Side-chain swaps in a minibinder for an Aeromonas HDOD protein

The target is an HDOD domain-containing protein from Aeromonas, possibly a single domain of it: MGIALLPQQELIDLIESASPNLPPEHVELLAKQLQPALAPLNAAFAIVANHPILHEAFGELLYRIGAGMEGIA

The starting design is an 89-residue minibinder: SEEAAERLVEIGLKIILAGDDEKEVERLAKEFKEELKKVGFSEKEVEEITDDLIEVKLFMREAMIAHPGLLRVIFKELHKKVKGMKAHH

A model of the two together, with the target as the first chain:
């Protein structure tokens, strides 16, 4: 049974919160465009989640990816 | 071990942020696979995890151009989700 780390509706809510000026149809389209990246994240997490140290490492990687984006812009 | 986990995080981040340098990505992927094998994953699992990471990298490159602030927020929320799952004992 796969776990969706960020289900479609939660992704939509997040986009609306982050970009309040986007029309609803643009929010839905963007959520669909971003979903392909979520599938491999879910798949990778399903494999590593049974390993306690790697579960925490996976979370740390996600955190550092997000933090690193401010340095790339 | 914690040392292997730290190397996996460092290598994984370098892969995600490597841009268009295919030689560097290939080299880092090989290192990433070696560290996964040391942890005890099967050859199949090593390939699947590595392929999934590269797919994320490729997608993020395009999304980063268009929506960099949004990606930061998404990954922050993903981190929160993963951390929350561990706390549900």

The site is largely helical and nonpolar, with target residues such as Leu38, Leu41, Leu62, Ile65 and Met69 alongside the charged Glu10, Arg64 and Glu70. The binder meets it mainly through helices 1, 3 and 4. All structures here are computed, and each effect reflects how a prediction rates the interface, with nothing measured.

1. What does p.Asp52Asn, in binder helix 3, do to the starting design? Predicted affinity is essentially unchanged. Asp52 rests against target Pro40 and hydrogen-bonds to the backbone of target Ala44, while Asn keeps only the Pro40 contact. Neither the charge nor that bond appears essential, although new contacts elsewhere could mask a cost. The starting design remains the running best.

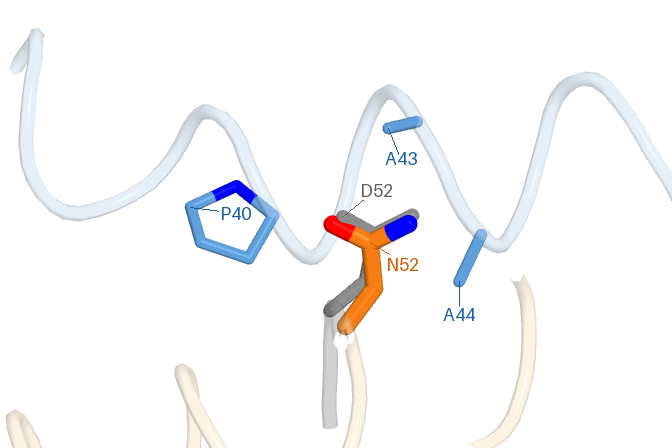
The p.Asp52Asn swap beside target Pro40, Ala43 and Ala44, with the old side chain gray, the new one orange and target residues blue. In every panel, a dashed line is a polar contact in that particular model; a bond that most other predictions lack is treated as absent in the text.

2. How does a candidate with p.Leu78Asn, in helix 4, fare? The predicted effect is strongly negative. Binder Leu78 nestles among target Leu5, Leu6, Leu38 and Leu62, and with Asn there the complex can no longer be modelled with confidence. An amide probably pays to shed its water and finds few hydrogen-bond partners among these leucines. Leu78 stays.

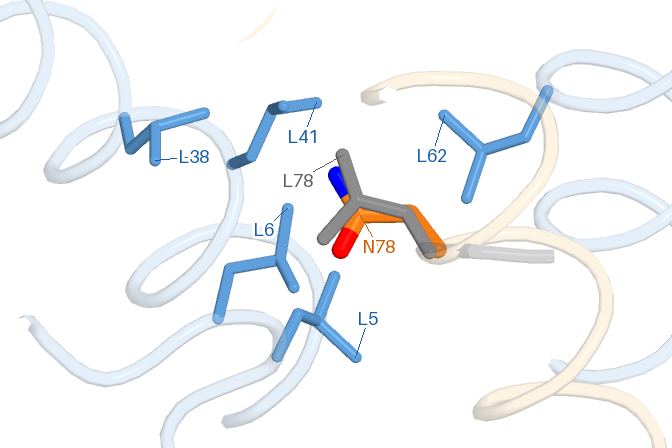
The p.Leu78Asn swap with target Leu5, Leu6, Leu38, Leu41 and Leu62.

3. What follows from p.Ile74Val, a turn earlier in the same helix? The swap is computed to be about neutral. Binder Ile74 leans on target Leu11 and Leu14, whereas Val, one carbon smaller, only grazes these and neighboring leucines. The salt bridge from binder Lys86 to target Glu56 also disappears. A snug fit at position 74 seems dispensable, but the running best keeps Ile.

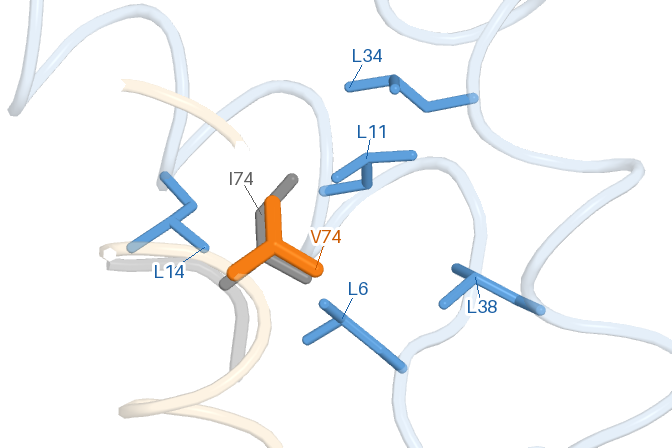
The p.Ile74Val swap with target Leu6, Leu11, Leu14, Leu34 and Leu38.

4. What is the effect of p.Ile16Lys, in helix 1? It is predicted to impair binding. Both side chains touch target Ile65, but with Lys present, binder Leu13 trades its own contact with Ile65 for one with target Leu61. A flexible, charged side chain probably covers this nonpolar patch less well than Ile does. The swap is dropped.

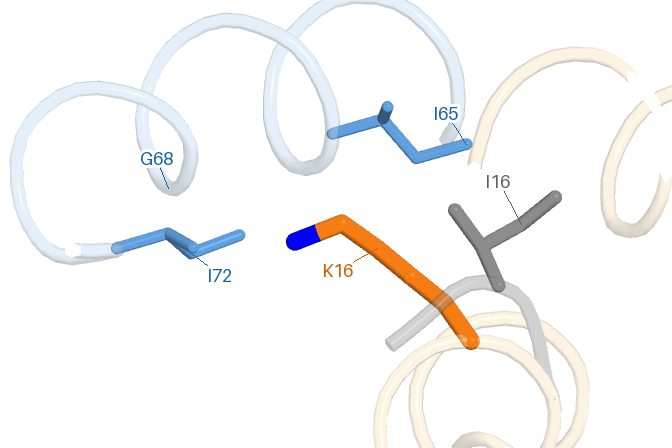
The p.Ile16Lys swap near target Ile65, Gly68 and Ile72.

5. How does p.Val56Ile, in helix 3, compare with the running best? Predicted affinity holds roughly steady. Val and Ile both lie against target Pro40 and Leu41, so the extra carbon seems to fit without reaching a new partner. Binder Leu13 adds a contact with target Leu61, to no evident benefit. Val56 is retained.

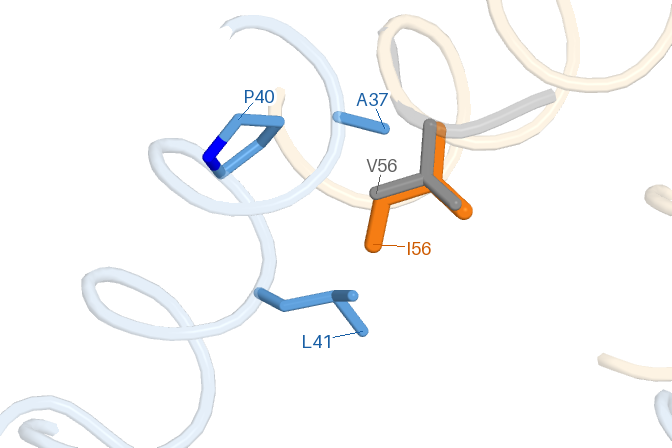
The p.Val56Ile swap beside target Ala37, Pro40 and Leu41.

6. What happens with p.Ala63Tyr, farther along helix 3? This candidate is expected to enhance affinity. The small binder Ala63 hardly reaches target Leu34, while the Tyr ring settles against it, plausibly filling unused space. Other contacts rearrange: binder Phe59 gains target Leu38, while binder Leu70 and Leu78 lose target Leu34 and Leu38, respectively. Tyr63 is carried forward in the new running best.

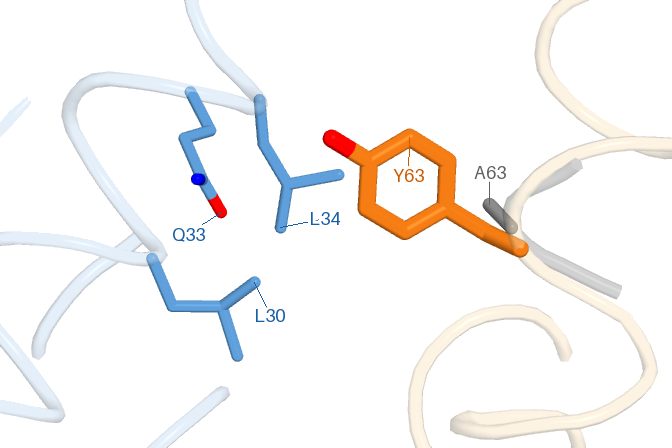
The p.Ala63Tyr swap with target Leu30, Gln33 and Leu34.

7. Where does p.Leu13Asn, in helix 1, leave the design? Predicted affinity decreases. Binder Leu13 sits against target Arg64 and Ile65, but Asn merely brushes them and target Leu61. The likely cost is lost nonpolar contact, since both Ile65 and the hydrocarbon stem of Arg64 suit a greasy neighbor. The running best keeps Leu13.

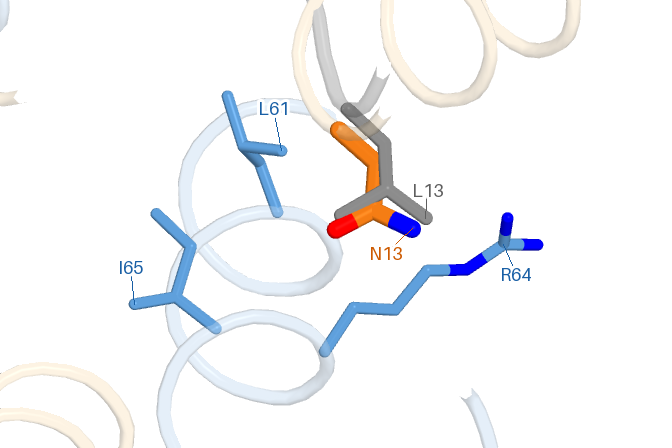
The p.Leu13Asn swap near target Leu61, Arg64 and Ile65.

8. What comes of p.Val82Ile, late in helix 4? The swap is computed to be unfavorable. Binder Val82 fits among target Leu5, Phe45, Phe58, Gly59 and Leu62, and its backbone hydrogen-bonds to target His55. Ile keeps the bond and most of these neighbors and presses against His55, but both it and binder Leu78 lose touch with Leu62. The pocket may be too tight for another carbon, so Val stays.

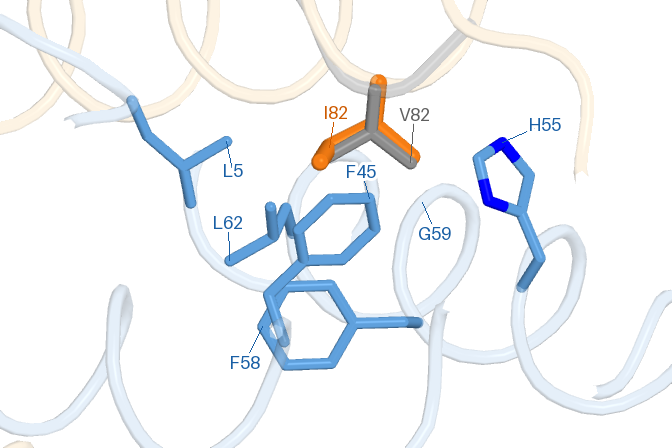
The p.Val82Ile swap among target Leu5, Phe45, His55, Phe58, Gly59 and Leu62.

9. How does the design respond to p.His79Leu, also in helix 4? It is expected to reduce affinity sharply. Binder His79 lies against target Tyr63, and the Leu candidate yields no reliable bound arrangement. His offers a flat ring and hydrogen-bonding nitrogens, and Leu has neither. Either loss could matter, though the one contact hardly explains so large a drop. His79 is kept.

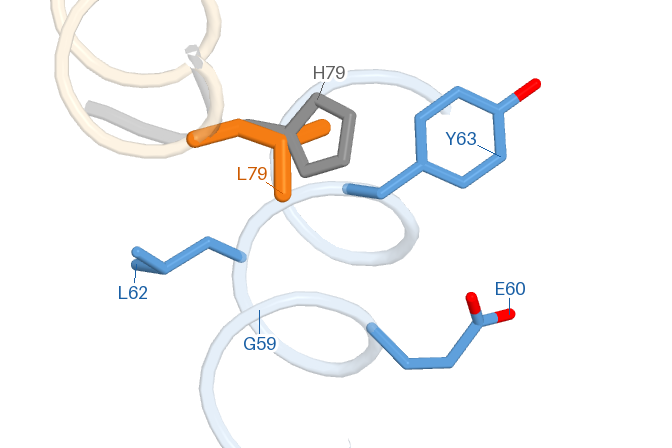
The p.His79Leu swap with target Gly59, Glu60, Leu62 and Tyr63.

10. What does p.Glu2Leu, at the start of helix 1, do? The predicted effect is negligible. Binder Glu2 only skims target Ile53, and Leu finds no lasting partner. Binder Met64 picks up target Ile72 elsewhere. Position 2 seems too peripheral for a nonpolar side chain to help, and the running best is unchanged.

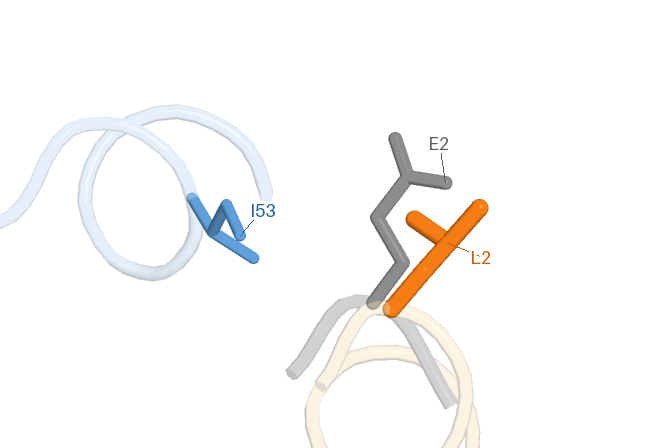
The p.Glu2Leu swap with target Ile53.

11. How does a candidate carrying p.Phe59Lys, in helix 3, perform? Predicted affinity increases. Binder Phe59 touches target Leu34, Ala37 and Leu38, while Lys keeps only Ala37 and forms no salt bridge. Meanwhile, binder Tyr63 gains target Gln33, binder Phe75 gains target Leu38, and binder Met60 leaves target Ile65 and Met69. Removing the ring may let its neighbors settle better, though the contacts do not establish this. Lys59 joins Tyr63 in the running best.

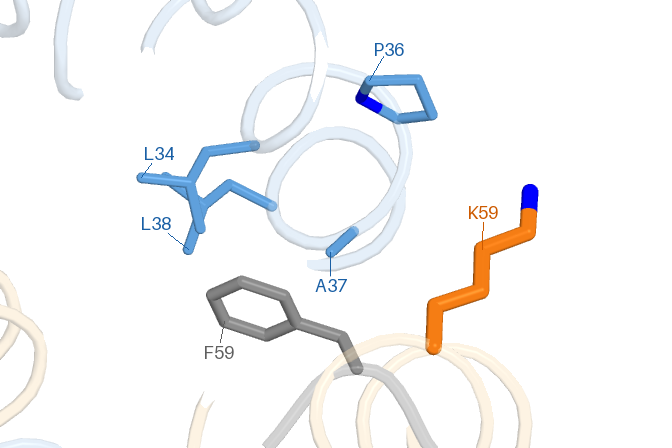
The p.Phe59Lys swap beside target Leu34, Pro36, Ala37 and Leu38.

12. What is the result of p.Ala87Pro, in the binder's tail? Predicted binding is much as before. Ala87 has no persistent contact with the target, whereas Pro meets target Pro52 and His55. Contacts made from a probably mobile chain end may be worth little. The swap is not kept.

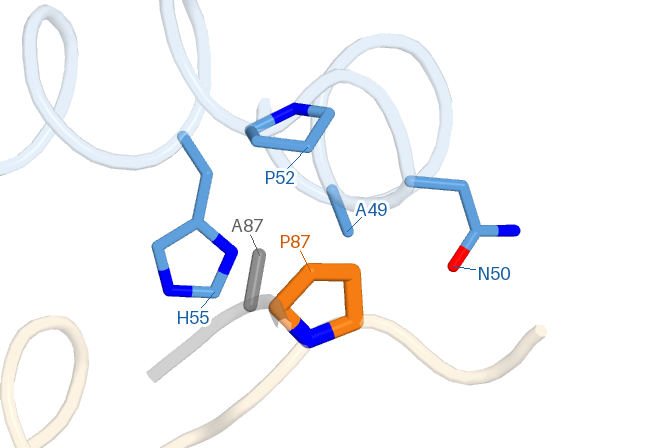
The p.Ala87Pro swap near target Ala49, Asn50, Pro52 and His55.

13. What effect does p.Met60Val, in helix 3, have? It is predicted to impair binding severely. In the running best, binder Met60 reaches target Ala37 and Leu38. Val touches target Met69 instead, while binder Phe75 loses target Leu38 and binder Phe41 loses target His51. The short, branched Val probably cannot fill the space that flexible Met occupies, and it is also less suited to a helix. Met60 remains.

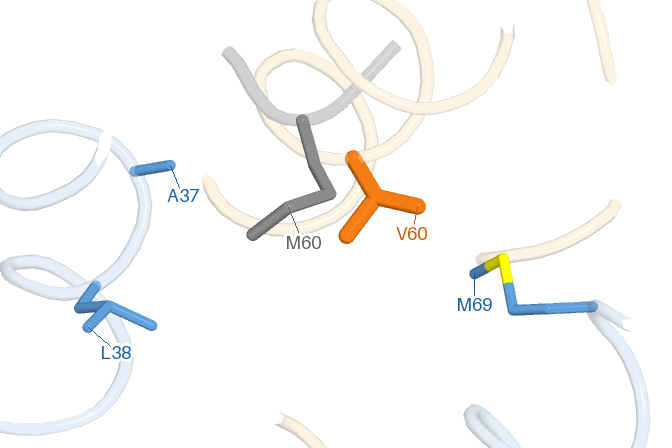
The p.Met60Val swap with target Ala37, Leu38 and Met69.

14. How does p.Met64Phe, a turn farther on, fare? It is computed to be highly unfavorable. Binder Met64 lies along target Met69 and Ile72, but Phe holds no consistent contact with the target. Again, binder Phe75 loses target Leu38 and binder Phe41 loses target His51. Both side chains are nonpolar, so shape is the likely issue, as a rigid ring cannot bend the way Met does. The swap is discarded.

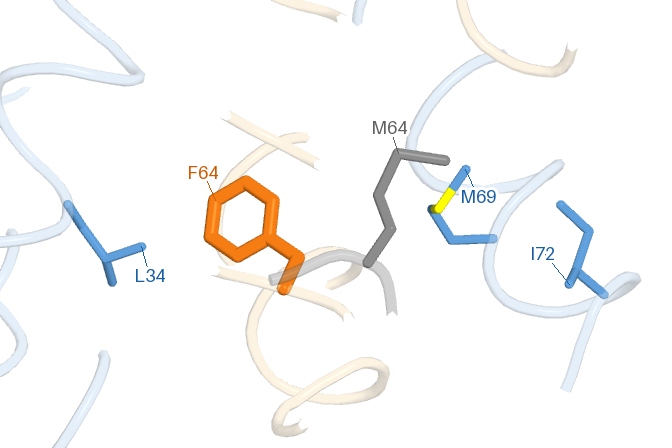
The p.Met64Phe swap near target Leu34, Met69 and Ile72.

15. What does p.Ile54Val, also in helix 3, change? Predicted affinity stays about level. Neither side chain engages the target steadily, which probably explains why this conservative trim is tolerated. A new contact between binder Pro68 and target Ala73 brings no clear advantage, and Ile54 stays.

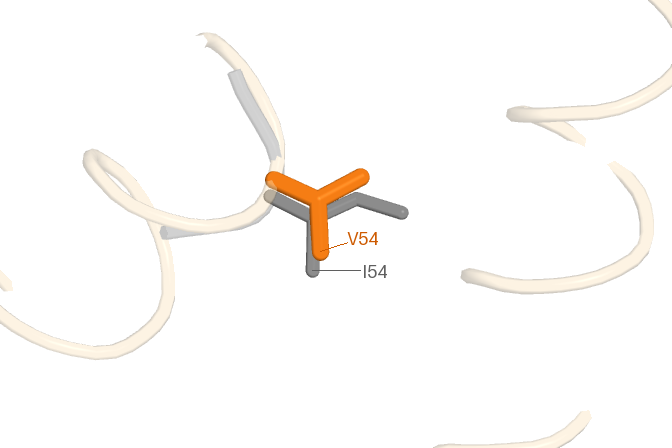
The p.Ile54Val swap, with no target residue close enough to be drawn.

16. What happens with p.Leu13Phe, in helix 1? The computed effect is close to neutral. Phe preserves the contacts that binder Leu13 makes with target Arg64 and Ile65, and extends to target Gly68. Read alongside the Asn candidate, this suggests that the position needs nonpolar bulk and that Leu already supplies enough. The running best keeps Leu13.

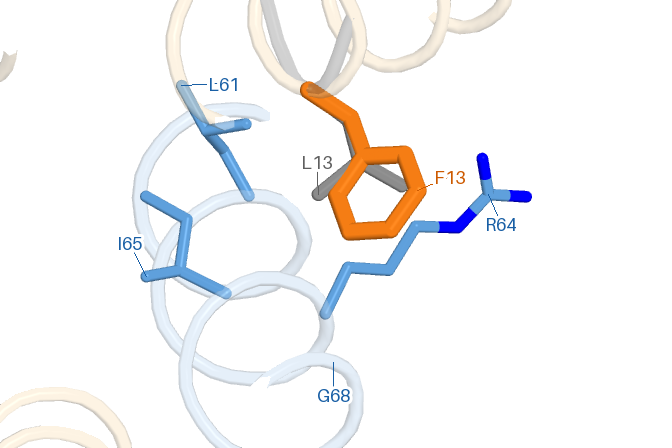
The p.Leu13Phe swap with target Leu61, Arg64, Ile65 and Gly68.

The overall best design carries p.Ala63Tyr and p.Phe59Lys, has a confidently modelled interface, and is predicted to bind far better than the start: SEEAAERLVEIGLKIILAGDDEKEVERLAKEFKEELKKVGFSEKEVEEITDDLIEVKLKMREYMIAHPGLLRVIFKELHKKVKGMKAHH

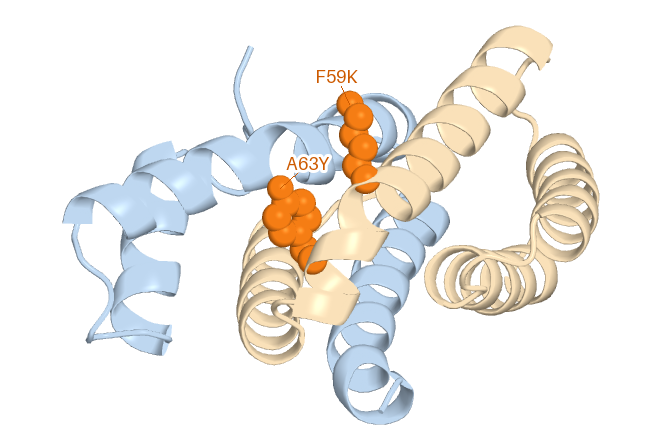
The whole final complex, with the target pale blue, the binder pale orange and the side chains that differ from the start as orange spheres.

For this target, the predictions favor a mostly nonpolar interface with closely matched shapes. In binder helix 4, they favor Leu78 among the target's leucines, a compact Val82 beside target Phe45 and Phe58, and His79, which in the final model touches target Tyr63 and hydrogen-bonds to the backbone of target Gly59. Binder Phe75 also covers target Leu38, Leu41, Leu62 and Ile65, and binder Lys81 pairs with target Glu10, though neither is tested by a swap.

In helix 3, the predictions favor flexible Met at 60 and 64, Tyr at 63 against target Leu30, Gln33 and Leu34, and Lys over Phe at 59 once Tyr63 is present. In helix 1, they favor nonpolar cover for target Ile65, with Leu or Phe at 13 and Ile at 16. The swaps tried at binder positions 2, 52, 54, 56, 74 and 87 make little predicted difference. What the predictions advise against is Asn at 13 or 78, Lys at 16, extra bulk at 82, and the assumption that any nonpolar residue can stand in for Met60, Met64 or His79.